Client: The target is an XRE family transcriptional regulator from Enhydrobacter aerosaccus.

Target sequence: MDMRKLVGRNVRRIRLKKGLTQEKLVDISGFSQQYISGLEQGNRNPTVVTVYEIANALGVSHLDLLRPPKRR

Starting binder: SLEETKEFVISFVDIMLGDTEEVQKLKKKIEKAKNNKEVIKVIEELKKAAVSLVEEALASTKSKKYKEFLELNKKFFLEIMDYVIEELEESQ

A model of the two together, with the target as the first chain:
């Protein structure tokens, strides 16, 4: 799985788990609506610093956004 | 699949290590690898390169917070690369 897709899925999963809309994440993170939407779709190529900033807005570790799922 | 593993490794490196000349060379080696054993060899080179890059950044950085960030990223990178090696070894 491409890491861009993985990061996007993790951002969406955690955002939804915390009951946040994309609009709320935009407000909290300071990134644009276009960037947040593209990031969740896996259409952005974030640096680890950007992933860290998004994680802070979500209240989680950036490692939670980067960790691949275990195969079972 | 081998191609999915290459795609994961290349995209993970793009996020974690950036785009230095050394990193670019290693990404090209991943792209050209023909089997699991060749990918594992390049991953070992990537691990050494990651440690080197982080050590250089630590030596030039005064920020305690940024040093902690760098150390955490190094440990995580090594953990994930070892996981990929294990997966490749199991699928041979």
């Amino acid at each position: 799985m491409d890491m861009r897709k993985l990061v996007g899925r993790n951002v969406r999963r955690i955002r939804l788990k915390k009951g946040l809309t994309q609009e709320k994440l935009v407000d909290i993170s300071g990134f644009s609506q276009q960037y947040i939407s593209g990031l969740e779709q896996g259409n952005r190529n974030p640096t680890v610093v950007t992933v860290y900033e998004i994680a802070n807005a979500l209240g989680v570790s950036h490692l939670d956004l980067l960790r691949p799922p275990k195969r079972r | 699949s081998l191609e999915e593993t290459k795609e994961f490794v290349i995209s993970f490196v793009d996020i974690m290590l950036g785009d230095t000349e050394e990193v670019q060379k290693l990404k090209k080696k991943i792209e050209k690898a023909k089997n699991n054993k060749e990918v594992i060899k390049v991953i070992e080179e990537l691990k050494k390169a990651a440690v080197s890059l982080v050590e250089e950044a630590l030596a030039s950085t005064k920020s305690k917070k940024y040093k902690e960030f760098l150390e955490l990223n190094k440990k995580f990178f090594l953990e994930i690369m070892d996981y990929v090696i294990e997966e490749l070894e199991e699928s041979q």

Consultant: All the structures and binding outcomes here are computed predictions, not assay measurements.

Client: What does the binder replacement S11Y do?

Consultant: It is predicted to impair binding severely. In helix 1, S11 rests against target M3 and hydrogen-bonds to its backbone. With tyrosine, the binder cannot be placed reliably, which suggests that the ring is too large for this close approach.

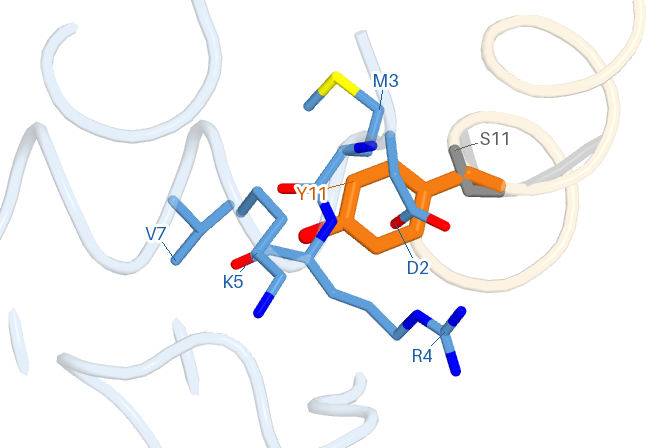
S11Y overlaid on the earlier pose, with the old side chain gray, the new one orange and target residues including D2, M3 and R4 blue. Only one of the repeated predictions is pictured each time, with dashes for its possible hydrogen bonds; only those that persist from model to model count as bonds in the text.

Client: How about I15L, in the same helix?

Consultant: That candidate ranks worse. I15 nestles against target M3, V48 and L66, with a backbone hydrogen bond to V48. Leucine keeps that bond but trades M3 for target T47. Both side chains are hydrophobic and equal in size, so the position of the branch probably matters.

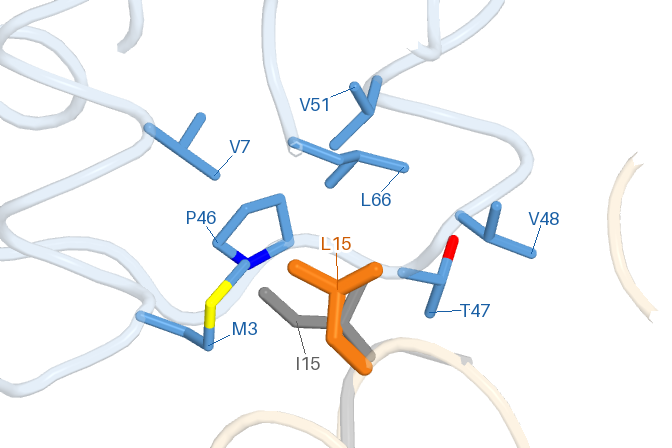
I15L among target M3, T47, V48 and L66.

Client: And S11D, D14H and I15V together?

Consultant: They are predicted to impair binding. D11 forms a salt bridge with target R4 but sits near the like charge of target D2. H14 hydrogen-bonds to target N45, which D14 only grazes, while the smaller V15 loses target M3 and L66. Repulsion and lost packing may outweigh the new polar contacts.

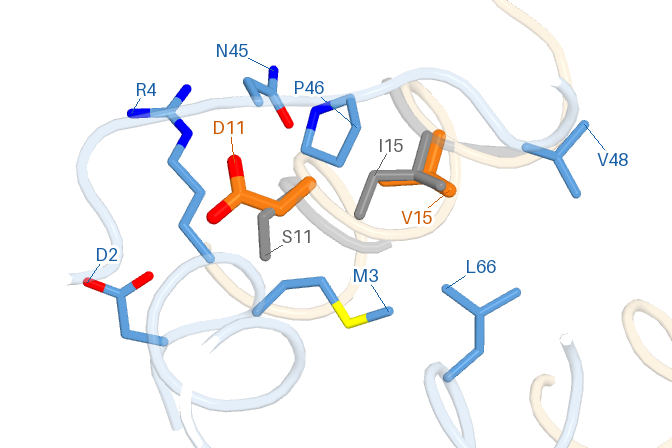
I15V and S11D near target D2, M3, R4 and V48.

Client: What happens with F8E, I15F and M16I?

Consultant: The candidate ranks far worse, with no dependable bound arrangement. In the baseline, F8 lies against target M3 and P68, and M16 against target V48. Putting a charge in that nonpolar patch or crowding position 15 could be responsible, but the effects cannot be separated.

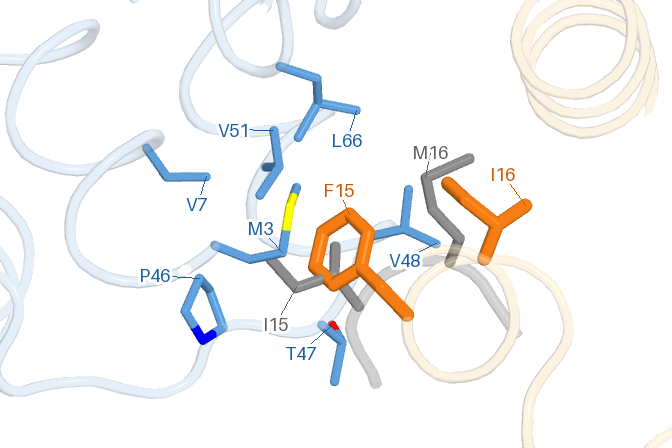
I15F and M16I beside target M3, V48 and L66.

Client: What about I15V with L72Y and N73F in helix 4?

Consultant: This set is predicted to impair binding greatly, and its placement is uncertain. L72 normally touches target L63, and N73 hydrogen-bonds to target H62. A phenylalanine side chain cannot supply that bond, and the new rings may crowd the surface.

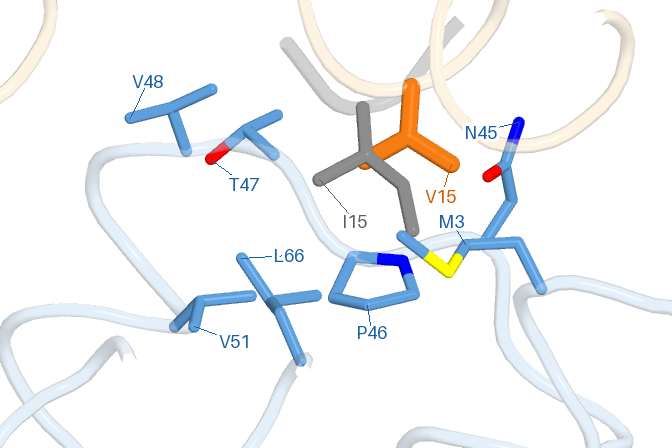
I15V near target M3, V48 and L66.

Client: How do S11F, M16V and N73Q fare?

Consultant: They rank far worse and yield no trustworthy complex, so the starting design remains the baseline. A ring at 11 is again suspect, although shortening M16 beside target V48 or lengthening N73 beside target H62 may contribute.

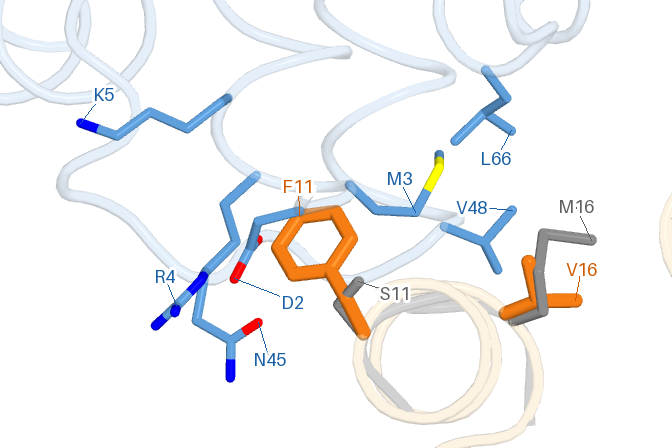
S11F and M16V overlaid on the earlier pose, near target M3 and V48.

Client: What comes of V54A, K75N and I80Q?

Consultant: This candidate ranks better and becomes the baseline. Positions 54 and 75 have no lasting contact with the target, and Q80 touches target P68 as isoleucine does. Binder E87 gains packing against target R71, while L72 loses target L63 and E79 loses its salt bridge to target R67. These shifts do not readily explain the gain.

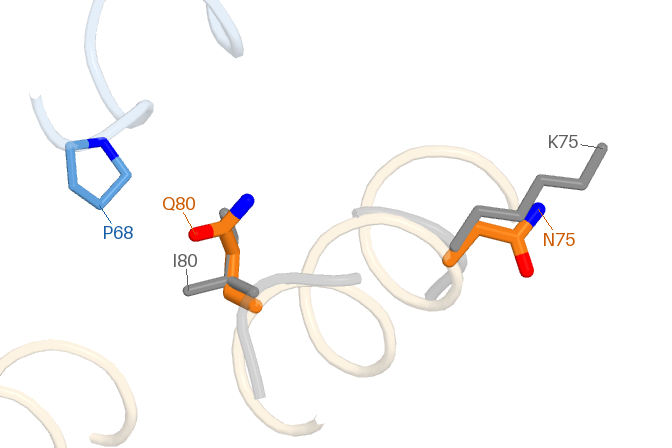
I80Q and K75N, with target P68.

Client: What does E7L do on that baseline?

Consultant: It is predicted to improve binding and is carried forward. E7 has no consistent partner, whereas leucine lies against target M1 and D2. It plausibly extends the nonpolar face of helix 1 while removing a negative charge near D2. Binder L72 also regains target L63.

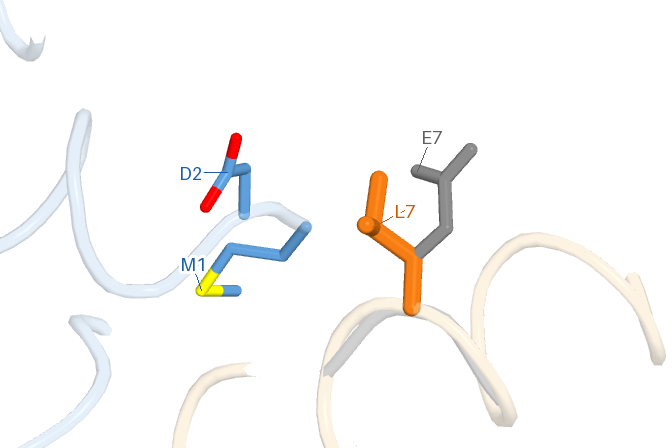
E7L beside target M1 and D2.

Client: And K25E, K29R and E90A?

Consultant: The ranking is essentially unchanged, so the baseline stays. None of these positions engages the target steadily with either side chain, though Q80 picks up contact with target P68.

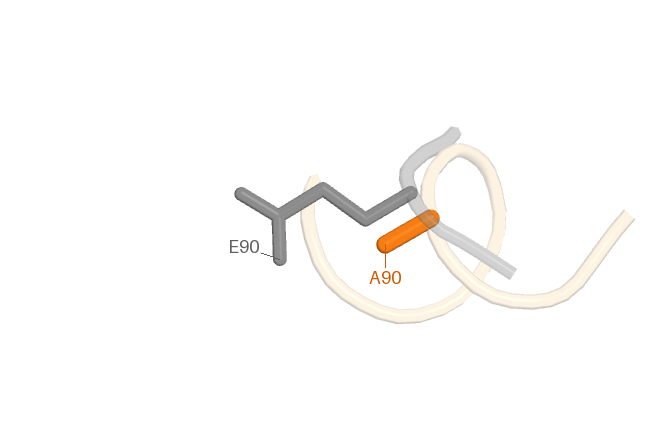
E90A, with no target residue close enough to show.

Client: How does I15M compare?

Consultant: It ranks far worse. Methionine keeps target M3 and the backbone bond to target V48, but its side chain leaves V48 and L66 for target R4, V7 and P46. As with leucine, being hydrophobic seems insufficient without the shape that lets isoleucine span M3, V48 and L66.

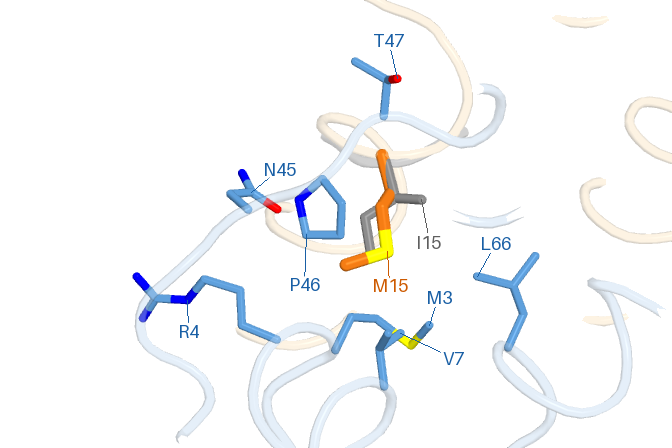
I15M among target M3, R4, V7 and P46.

Client: What about L58G, L72I and E87D?

Consultant: Predicted binding stays about level, and they are not kept. Position 58 in helix 3 has no regular target partner. I72 still touches target L63 and D87 still pairs with target R71, so these conservative replacements appear to do the same jobs.

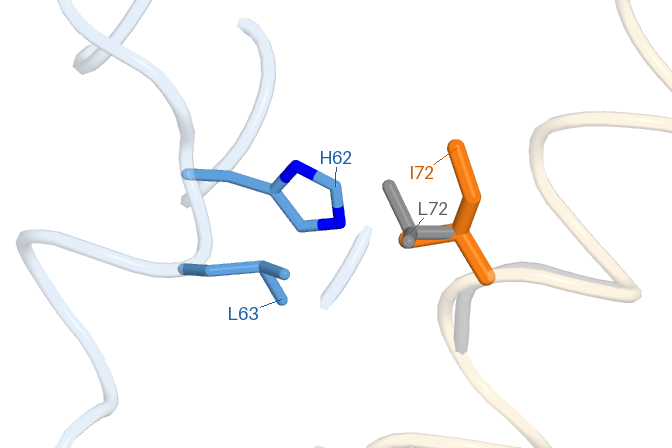
L72I beside target H62 and L63.

Client: And K32E alone?

Consultant: It ranks about the same and is not adopted. The charge reversal falls in helix 2, outside the interface. Binder E4 loses a backbone hydrogen bond to target M1, at no evident cost.

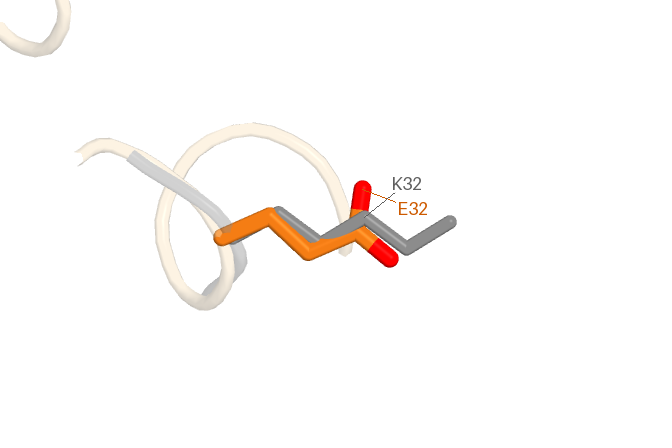
K32E, with no target residue near enough to draw.

Client: What happens with Q80I?

Consultant: Restoring isoleucine is predicted to impair binding. In the current baseline, Q80 hydrogen-bonds to target R71; isoleucine leans on target P68 instead. Binder E79 recovers its salt bridge to target R67, and E4 loses its bond to target M1. This isolated reversal supports keeping glutamine, perhaps because its amide suits R71.

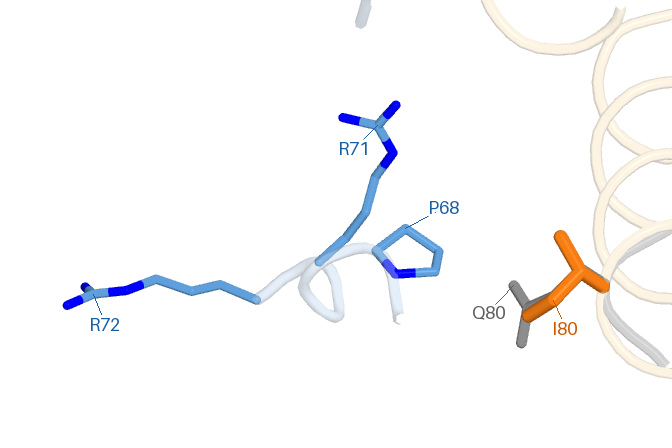
Q80I near target P68, R71 and R72.

Client: How do L7N, I15E and E87D turn out?

Consultant: They rank far worse, leaving no credible docked structure. E15 would bring a charge among target M3, V48 and L66, where burial is likely costly, and N7 gives up the leucine beside target M1 and D2. E87D, tolerated in another combination, is a less likely cause.

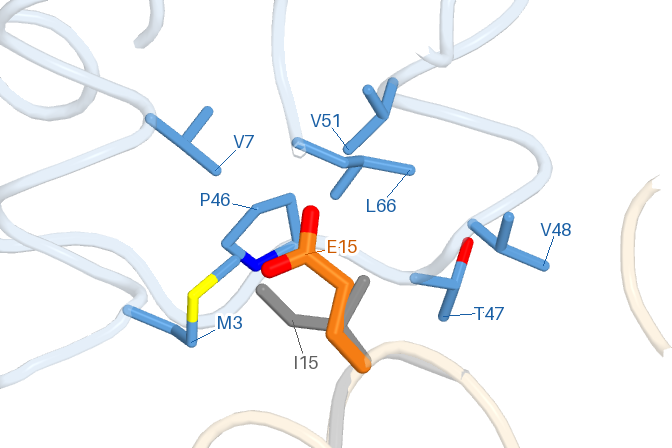
I15E overlaid on the earlier pose, among target M3, V48 and L66.

Client: What does E4Y do?

Consultant: It makes no appreciable difference to the ranking, so E4 stays. Both residues bond to target M1 through the backbone, which may explain why the ring adds nothing.

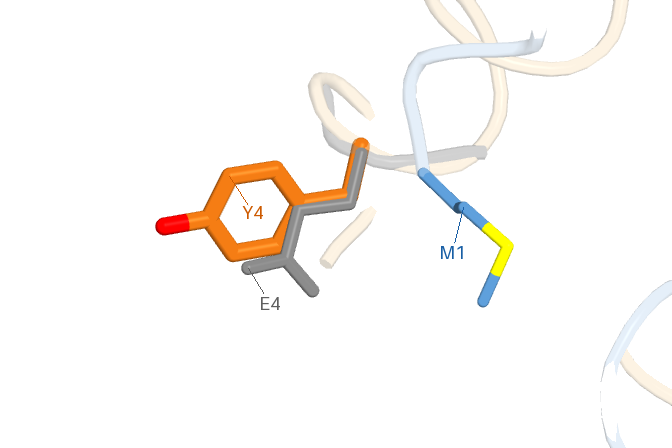
E4Y beside target M1.

Client: And E4W, F8R and Q80K?

Consultant: Together they are predicted to impair binding sharply, and the binder finds no convincing position. Baseline F8 contacts target M3, P68 and R71. Arginine there and lysine at 80 would put positive charges near R71, sacrificing the aromatic packing and the glutamine bond. The part played by W4 is unclear.

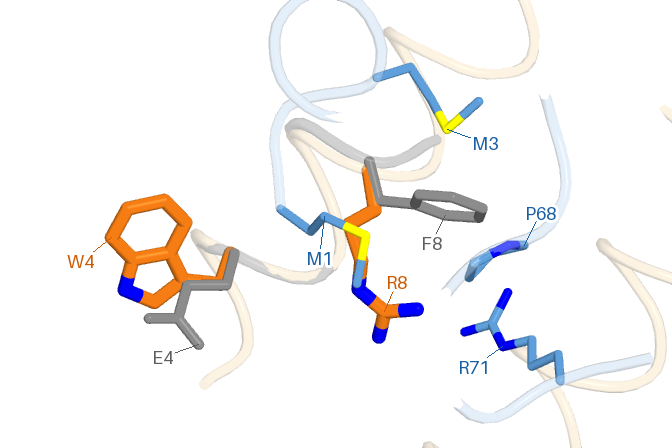
F8R and E4W overlaid on the earlier pose, near target M1, M3, P68 and R71.

Client: What about F12L, L72E and Y83D?

Consultant: This candidate roughly ties with the baseline, which stands. L12 still reaches target M3. E72 gives up target L63 and only brushes target H62, D83 loses the tyrosine's contact with target R71, and M16 loses target V48. Those contacts look dispensable, at least in this combination.

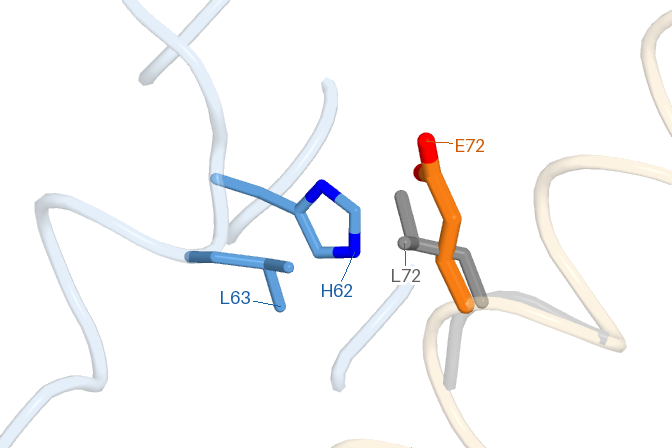
L72E near target H62 and L63.

Client: How do E4N, K65W and Q80S compare?

Consultant: They rank far worse. W65 settles against target Y52, which lysine hardly reaches, but N4 loses the backbone bond to target M1 and S80 loses the bond to target R71. Serine may be too short, though no single replacement can be blamed.

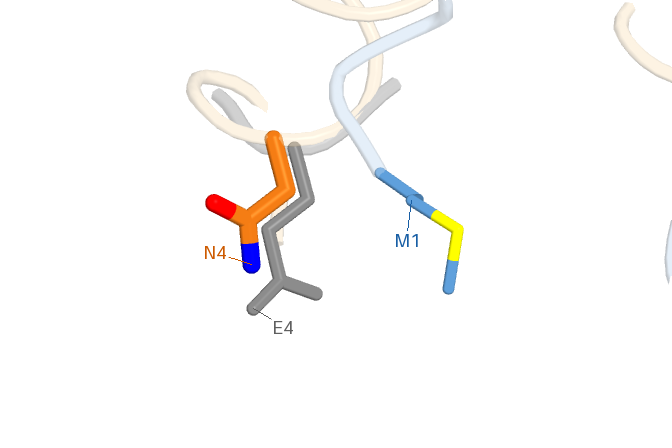
E4N beside target M1.

Client: And F12W, F69W and Y83K?

Consultant: These are predicted to impair binding heavily. W12 retains target M3, while W69 keeps target V48, V49 and Y52 but loses H62. K83 no longer meets target R71. Elsewhere, E4 loses its bond to target M1, L7 loses target D2 and I15 loses target L66, hinting that the larger rings displace helix 1.

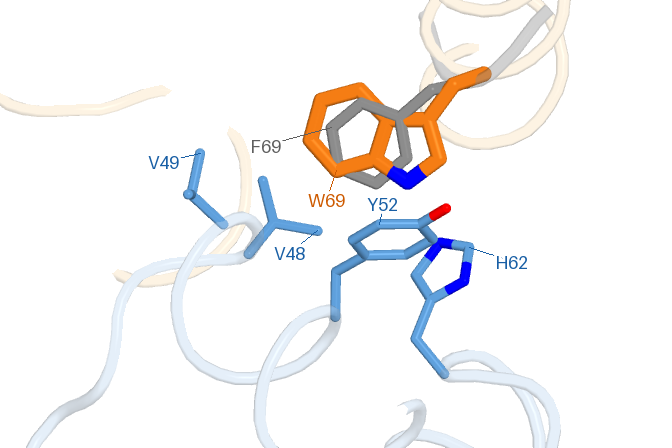
F69W among target V48, V49, Y52 and H62.

Client: Which design ranks best overall?

Consultant: The baseline carrying E7L, V54A, K75N and I80Q. It ranks far better than the start, and its interface is predicted with confidence.

Final binder: SLEETKLFVISFVDIMLGDTEEVQKLKKKIEKAKNNKEVIKVIEELKKAAVSLAEEALASTKSKKYKEFLELNKNFFLEQMDYVIEELEESQ

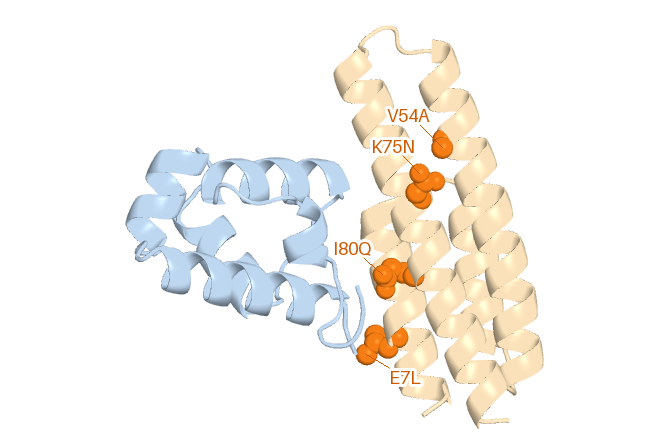
The final complex, with the target pale blue, the binder pale orange and side chains that differ from the start as orange spheres.

Client: What does this target want from a binder?

Consultant: The predictions favor a closely fitted hydrophobic face with polar partners alongside. On helix 1, that means leucine at 7 against target M1 and D2, F8 and a nonpolar residue at 12 against target M3, a small serine at 11 bonding to the M3 backbone, and isoleucine at 15 spanning target M3, V48 and L66.

On helix 4, the favored design has F69 over target V48, V49, Y52 and H62, and N73 bonded to H62. F76 covers target L63, L66 and R67, although no candidate tests it. Target R71 is met by glutamine at 80 and an acidic residue at 87.

The predictions argue against rings at 11 and reshaping I15. Less certainly, since the evidence comes from combined replacements, they also disfavor charges at 8 or 15, lysine or serine at 80, and tryptophans at both 12 and 69.